The target was phosphopantetheine adenylyltransferase from Helicobacter pylori.

Target sequence: MQKIGIYPGTFDPVTNGHIDIIHRSSELFEKLIVAVAHSSAKNPMFSLDERLKMIQLATKSFKNVECVAFEGLLANLAKEYHCKVLVRGLRVVSDFEYELQMGYANKSLNHELETLYFMPTLQNAFISSSIVRSIIAHKGDASHLVPKEIYPLISKA

Starting minibinder sequence: KGINDPSDSEWLEILAANEWIMNTLIKIGDIDHAKELRPFLRFLRRYIKKGTGARAKIDAMLQHLNDVIAEAARNQ

The two are predicted to dock like this:
Amino acid sequence: MQKIGIYPGTFDPVTNGHIDIIHRSSELFEKLIVAVAHSSAKNPMFSLDERLKMIQLATKSFKNVECVAFEGLLANLAKEYHCKVLVRGLRVVSDFEYELQMGYANKSLNHELETLYFMPTLQNAFISSSIVRSIIAHKGDASHLVPKEIYPLISKA
Amino acid sequence: KGINDPSDSEWLEILAANEWIMNTLIKIGDIDHAKELRPFLRFLRRYIKKGTGARAKIDAMLQHLNDVIAEAARNQ
Repeated sequence: MQKIGIYPGTFDPVTNGHIDIIHRSSELFEKLIVAVAHSSAKNPMFSLDERLKMIQLATKSFKNVECVAFEGLLANLAKEYHCKVLVRGLRVVSDFEYELQMGYANKSLNHELETLYFMPTLQNAFISSSIVRSIIAHKGDASHLVPKEIYPLISKA
Repeated sequence: KGINDPSDSEWLEILAANEWIMNTLIKIGDIDHAKELRPFLRFLRRYIKKGTGARAKIDAMLQHLNDVIAEAARNQ
């Protein structure tokens, strides 16, 4: 039944929390599309090309994961791929209200669309790209928070 | 239903991962993100049995974090 799932995000950069979600959710689909947003409202630390390269490297070992860039409405991207299921992560209580609102908005734009929410393991639950970016900006050690495959790429920031 | 509570050693692994983050944030002076860890640690503490190594560990982590936050507030 669940042929394709889409996991959207900015991934600026990808973290061990994201990989946790990808690992767990990819088992439910024949193919998981990890969709990297262009990010129109913020000034990302890494370019779209850098973020896409990082997530591709970090997911290379997953046989059924494909990484793409996207712009515009997520509901339209889901229709383009004939996808009925979105994947999102939930880390903290404040994320839930935002994610619920987005889930309803996406469903109103595409009535066939459902959203599955995954919680990372407790080891990874506090990890966020915001924390990783803060550590990088202060020249700290972010190595335990991100996949080792992207270490050379985050050291250039 | 087949629920398995984390063992003391499993709790210690969870706490070690979060302690790495806490100590890194403190070291770089990012007190705002460090403050966000406090409610998460308090939440975890509720599920860790008294008298265990993990309970002593999380109490020490919370004390350290509270001391750092108080110091930062005095220096503003």

All structures, and every verdict on whether an edit strengthened, weakened or maintained binding, were computed rather than measured.

## Variant 1: L37M

Introducing L37M into the starting design left its predicted grip on the target about the same. Methionine, on binder helix 2, lay against target F126 as leucine had, suggesting that either hydrophobic side chain suited the ring. Binder N18 gained contact with F126 while binder I21 and E36 lost it, and binder I14 parted from target Q123. The starting design remained the current lead.

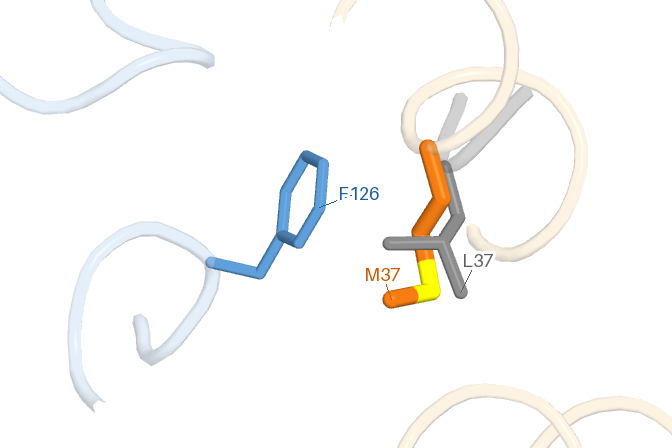
Binder edit L37M beside target F126, with the old side chain in gray, the new one in orange and the target in blue. Only one of the repeated predictions is pictured each time, with dashes for its possible hydrogen bonds; only those that persist from model to model count as bonds in the text.

## Variant 2: T24R

After T24R, the interface was predicted to be far less stable. Threonine on binder helix 1 had rested against target I135, whereas arginine only grazed I135 and nearby D141. A long, charged side chain probably fitted poorly at this partly hydrophobic spot. A new contact between binder W20 and target A142 did not compensate, and the edit was dropped.

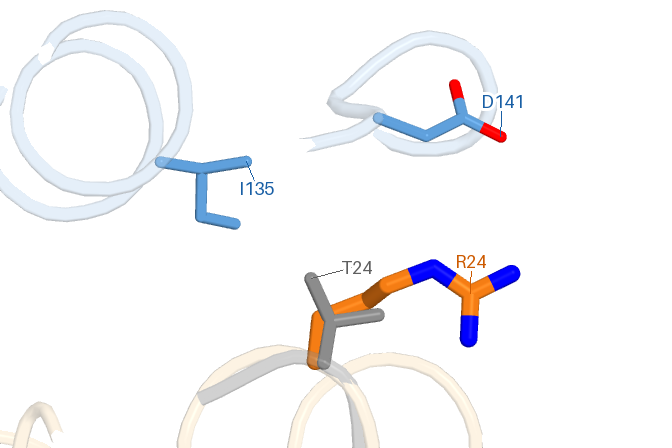
Binder edit T24R with target I135 and D141.

## Variant 3: N18Y, I28E, H33Q

Combining N18Y, I28E and H33Q was a large predicted regression from the current lead. Binder N18 had hydrogen-bonded to the backbone of target L122, and binder I28 had touched target I135 and H138. Binder H33 had lain against target S130 and I131, hydrogen-bonding to the serine. The variant could not be placed reliably on the target, so its contacts were unknown and no single edit could be blamed. None was kept.

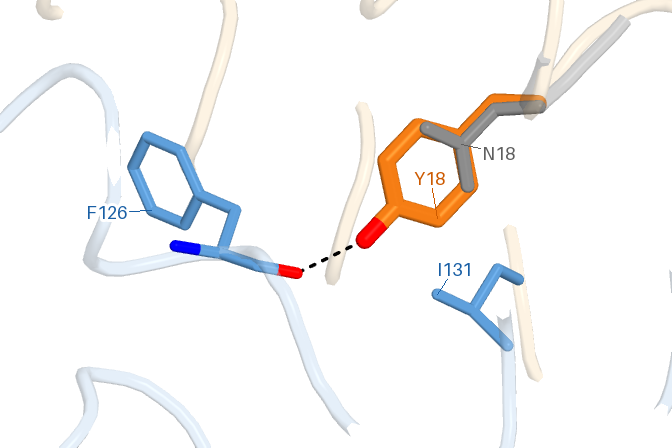
Binder edit N18Y near target F126 and I131, with the earlier binder overlaid on the new pose.

## Variant 4: T24S

The T24S variant roughly preserved predicted binding. Serine still reached target I135, and binder I28 added a contact with target S134. Threonine's methyl group therefore seemed dispensable, but removing it brought no clear benefit, and the current lead stood.

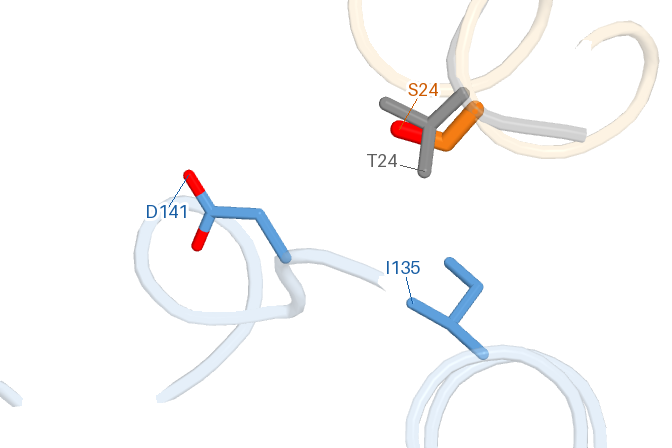
Binder edit T24S beside target I135 and D141.

## Variant 5: I14S, I21M, H33Y

Following I14S, I21M and H33Y, the complex showed severely impaired binding in the prediction. In the current lead, binder I14 met target L122 and Q123, binder I21 met target F126 and L145, and binder H33 hydrogen-bonded to target S130. Disturbing these sites together may have removed too much support, but no dependable pose emerged and the effects could not be separated. The edits were discarded.

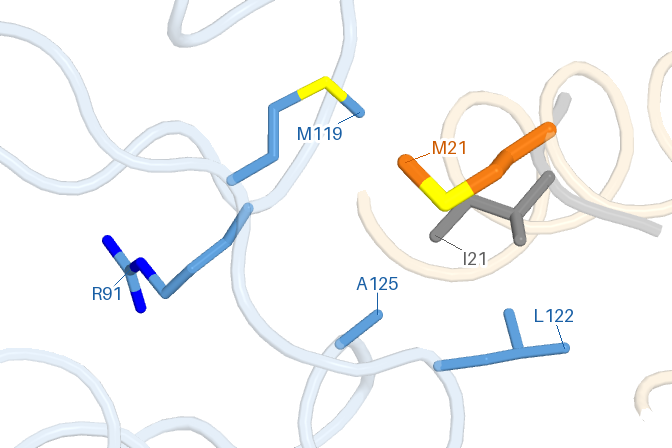
Binder edit I21M with target R91, M119, L122 and A125, the earlier binder superimposed on the new pose.

## Variant 6: I14Q

Grafting I14Q onto the current lead greatly loosened its predicted grip. Glutamine kept isoleucine's contacts with target L122 and Q123 and added hydrogen bonds to their backbones. Binder E13 also bonded to Q123, while binder N18 and L25 reached target F126 and I131, respectively.

However, target L122 lost its contact with binder W11 and its hydrogen bond with binder N18, and target Q123 lost binder A17. The new polar bonds plausibly could not repay both that disruption and the cost of stripping water from glutamine. Isoleucine stayed.

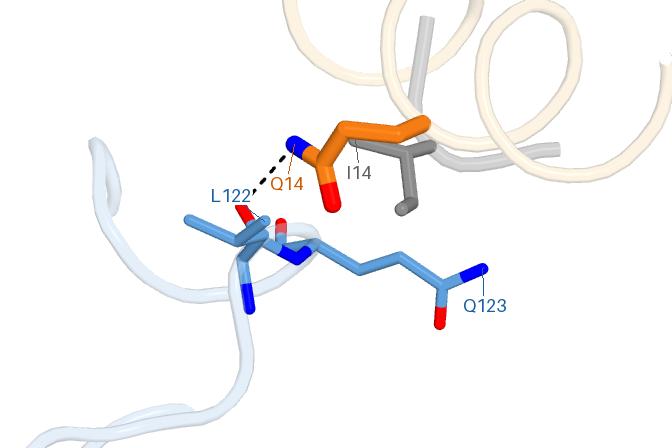
Binder edit I14Q against target L122 and Q123.

## Variant 7: I58V

With I58V, the modelled interface was about as stable as before. Neither side chain at this position on binder helix 3 made lasting contact with the target. Elsewhere, binder W20 and L25 picked up target A142 and I135, respectively, and binder F40 lost target F126, with no evident net effect. The edit was not carried forward.

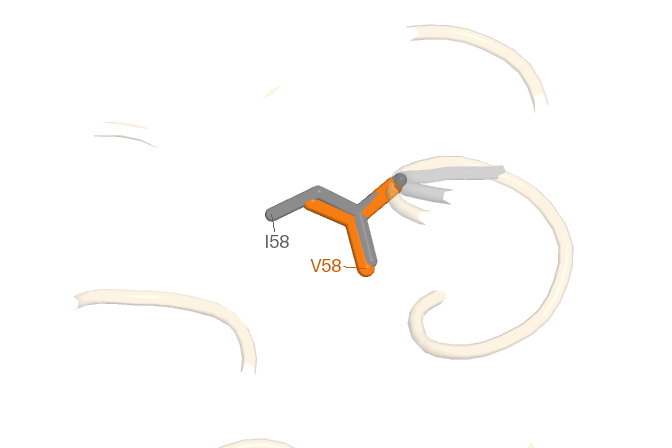
Binder edit I58V, with no target residue near enough to be drawn.

## Variant 8: I21K

I21K marked a large step back from the current lead in predicted binding. Isoleucine on binder helix 1 had sat against the hydrophobic target residues F126 and L145. Burying a charged lysine there would probably be costly, although the variant gave no trustworthy pose to confirm that explanation. Isoleucine was retained.

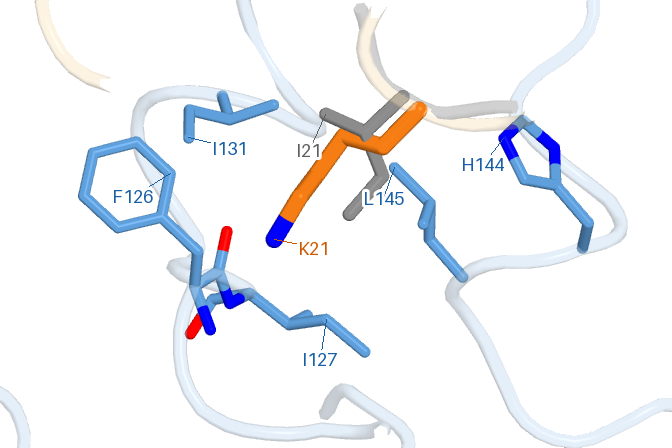
Binder edit I21K among target F126, I127, I131, H144 and L145.

## Variant 9: W20R

In the W20R variant, predicted binding was enhanced. Tryptophan on binder helix 1 had leaned on target D141 and H144. Arginine kept the H144 contact and formed a hydrogen bond to it through its own backbone. Binder T24 also began to touch and hydrogen-bond to H144, while binder F40 lost target L122. Replacing the bulky ring with a flexible chain may have let the helix settle more favorably against the histidine. This variant became the current lead.

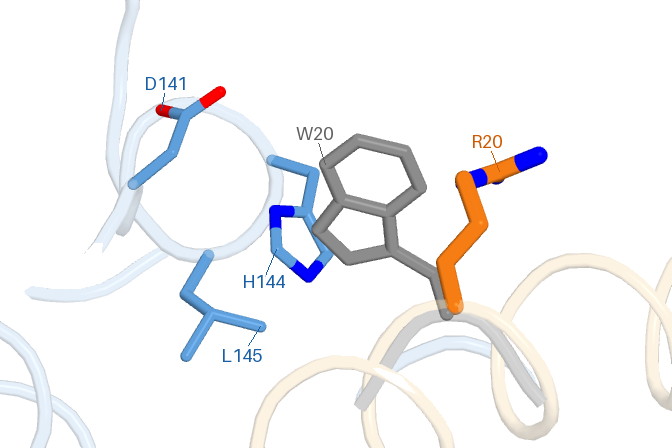
Binder edit W20R with target D141, H144 and L145.

## Variant 10: K1R

Following K1R, computed binding was essentially unchanged. Neither lysine nor arginine at the binder's N-terminus engaged the target steadily, and the swap conserved the charge. Binder F40 lost a contact with target V92 at no apparent cost. The edit was not adopted.

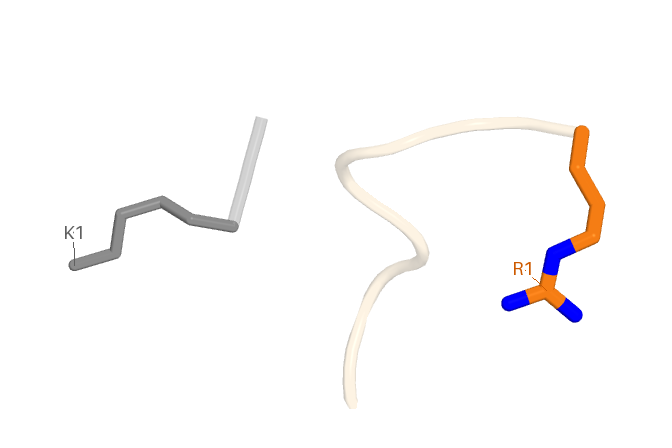
Binder edit K1R, with the earlier binder overlaid on the new pose and no target residue close enough to show.

## Variant 11: T24S

Adding T24S to the current lead, which now carried R20, slightly tightened its predicted grip. Threonine had pressed against target I135 and H144 and hydrogen-bonded to the histidine; serine kept only the bond. Binder F40 regained target L122.

The same edit had been neutral alongside binder W20. One reading is that, once position 24 bonded to target H144, a smaller side chain could present its hydroxyl more comfortably. The variant became the current lead.

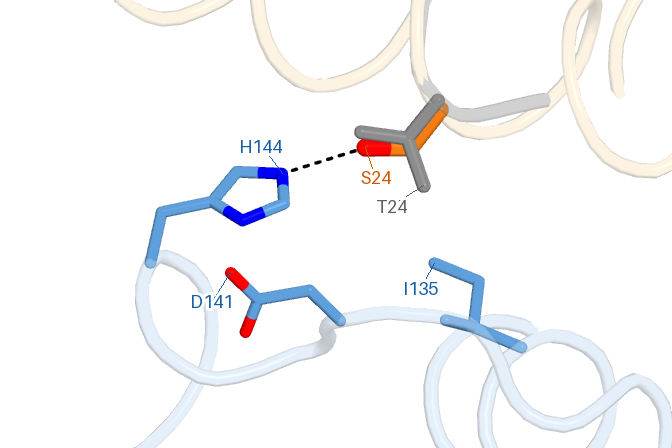
Binder edit T24S with target I135, D141 and H144.

## Variant 12: N4R, P6L, L37M

The interface after N4R, P6L and L37M was predicted to be slightly more stable. In the binder's N-terminal loop, position 4 had no steady target contact before or after, while leucine at position 6 brushed target L122, which proline had not engaged. Binder M37 maintained the contact with target F126, and binder F40 again lost target L122.

These contacts did not clearly explain the gain. L37M alone had been neutral in the starting design, and no edit could be credited individually here. All three passed into the current lead.

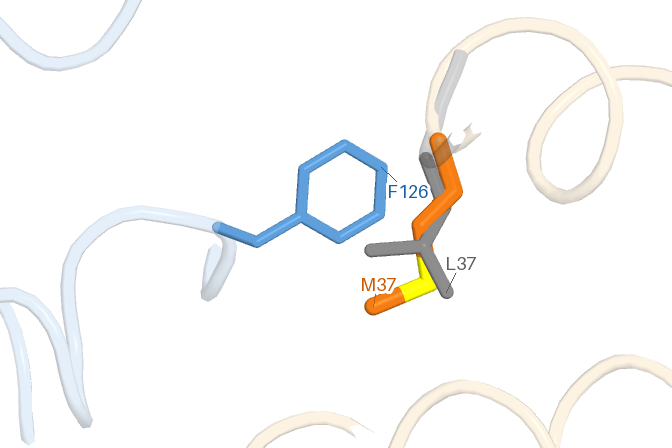
Binder edit L37M next to target F126.

## Variant 13: I14Y, R20T, H33T

Together, I14Y, R20T and H33T produced a large computed regression. They replaced the binder residues that met target L122 and Q123, H144, and S130 and I131, respectively. Tyrosine may have crowded its site, or the short threonines may have failed to reach their partners, but the pose was too uncertain to tell. The current lead was kept.

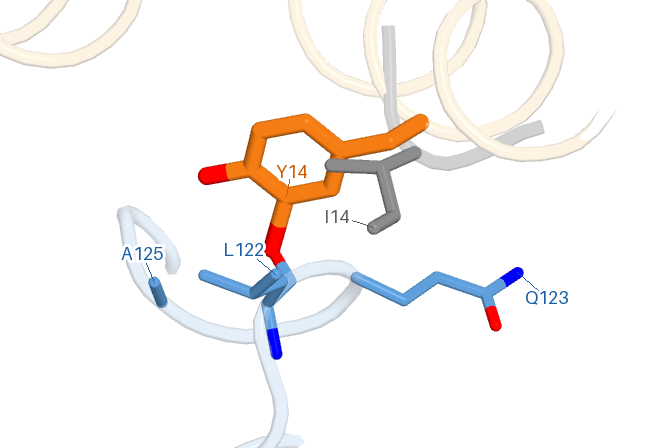
Binder edit I14Y near target L122, Q123 and A125.

## Variant 14: M37V

The M37V variant had diminished predicted binding. Valine touched target F126 just as methionine had, so the contacts alone did not account for the loss. Since leucine and methionine had both served here, the shorter, β-branched valine may have covered the ring less well or been less suited to binder helix 2. Methionine stayed.

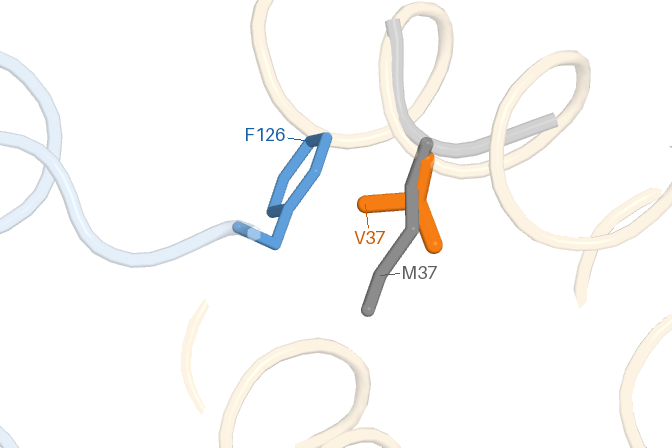
Binder edit M37V beside target F126.

## Variant 15: R20Q

Following R20Q, the modelled complex bound about as well as before. Glutamine rested on target H144 as arginine had, which suggested that the earlier gain at binder position 20 did not require a positive charge. The current lead kept arginine.

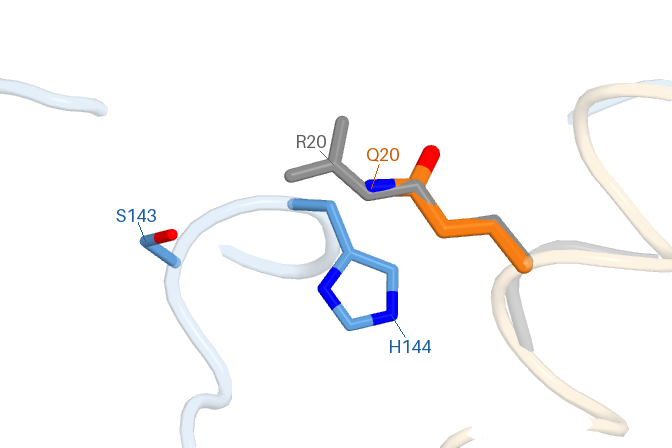
Binder edit R20Q with target S143 and H144.

## Variant 16: R20K

Placing R20K in the current lead left its predicted grip much the same. Lysine preserved the contact with target H144, and its backbone hydrogen-bonded to that residue, as arginine's had when first introduced. Several long, flexible polar side chains thus appeared interchangeable here. The edit was not taken up.

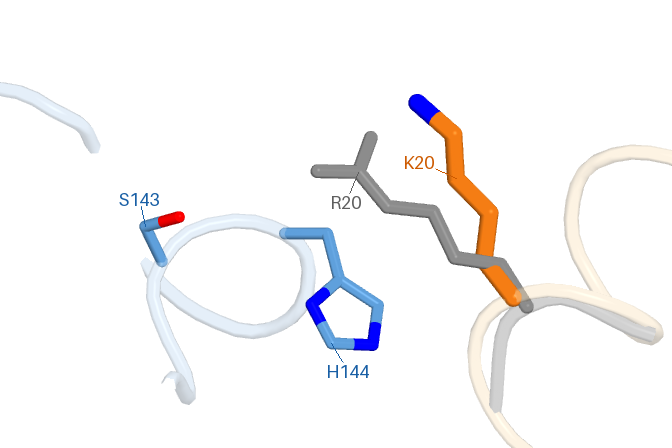
Binder edit R20K with target S143 and H144.

## The final design and what the predictions favored

The best design overall was variant 12, which carried N4R, P6L, W20R, T24S and L37M. It had a confidently modelled interface and was predicted to bind far better than the starting design.

Final sequence: KGIRDLSDSEWLEILAANERIMNSLIKIGDIDHAKEMRPFLRFLRRYIKKGTGARAKIDAMLQHLNDVIAEAARNQ

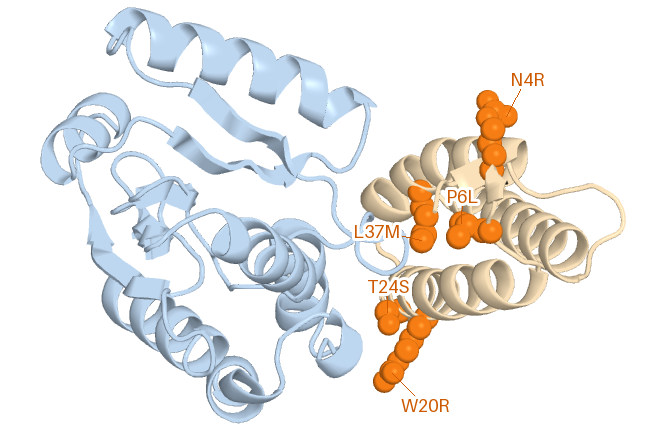
The whole final complex, with the target in pale blue, the binder in pale orange and the side chains that differ from the start as orange spheres.

The predictions favored a largely hydrophobic surface against the target loop from L122 to I127. Binder I3, W11, I14 and L44 gathered around target L122, whose backbone hydrogen-bonded to binder N18, while binder I14 and A17 met target Q123. Binder E36, M37 and F40 covered target F126, with methionine or leucine suiting position 37. Binder I21 lay against target I127 and L145.

At target H144, the predictions favored a long, flexible polar residue at binder position 20 (arginine, lysine or glutamine) paired with a small hydroxyl side chain at 24, where serine had a slight edge. Along the target helix bearing S130 to H138, binder I28 supplied hydrophobic contact, and binder D30 and H33 hydrogen-bonded to target S134 and S130, respectively. The case for keeping binder N18, I28 and H33 was indirect, since they were changed only in combinations, all of which fared badly; D30 was never varied.

The predictions argued against glutamine at binder position 14, tryptophan at 20, lysine at 21, arginine at 24 and valine at 37, and conservative edits away from the interface offered nothing. Above all, they disfavored trading the isoleucines at 14 and 21 for polar or charged side chains, even where the trade added hydrogen bonds.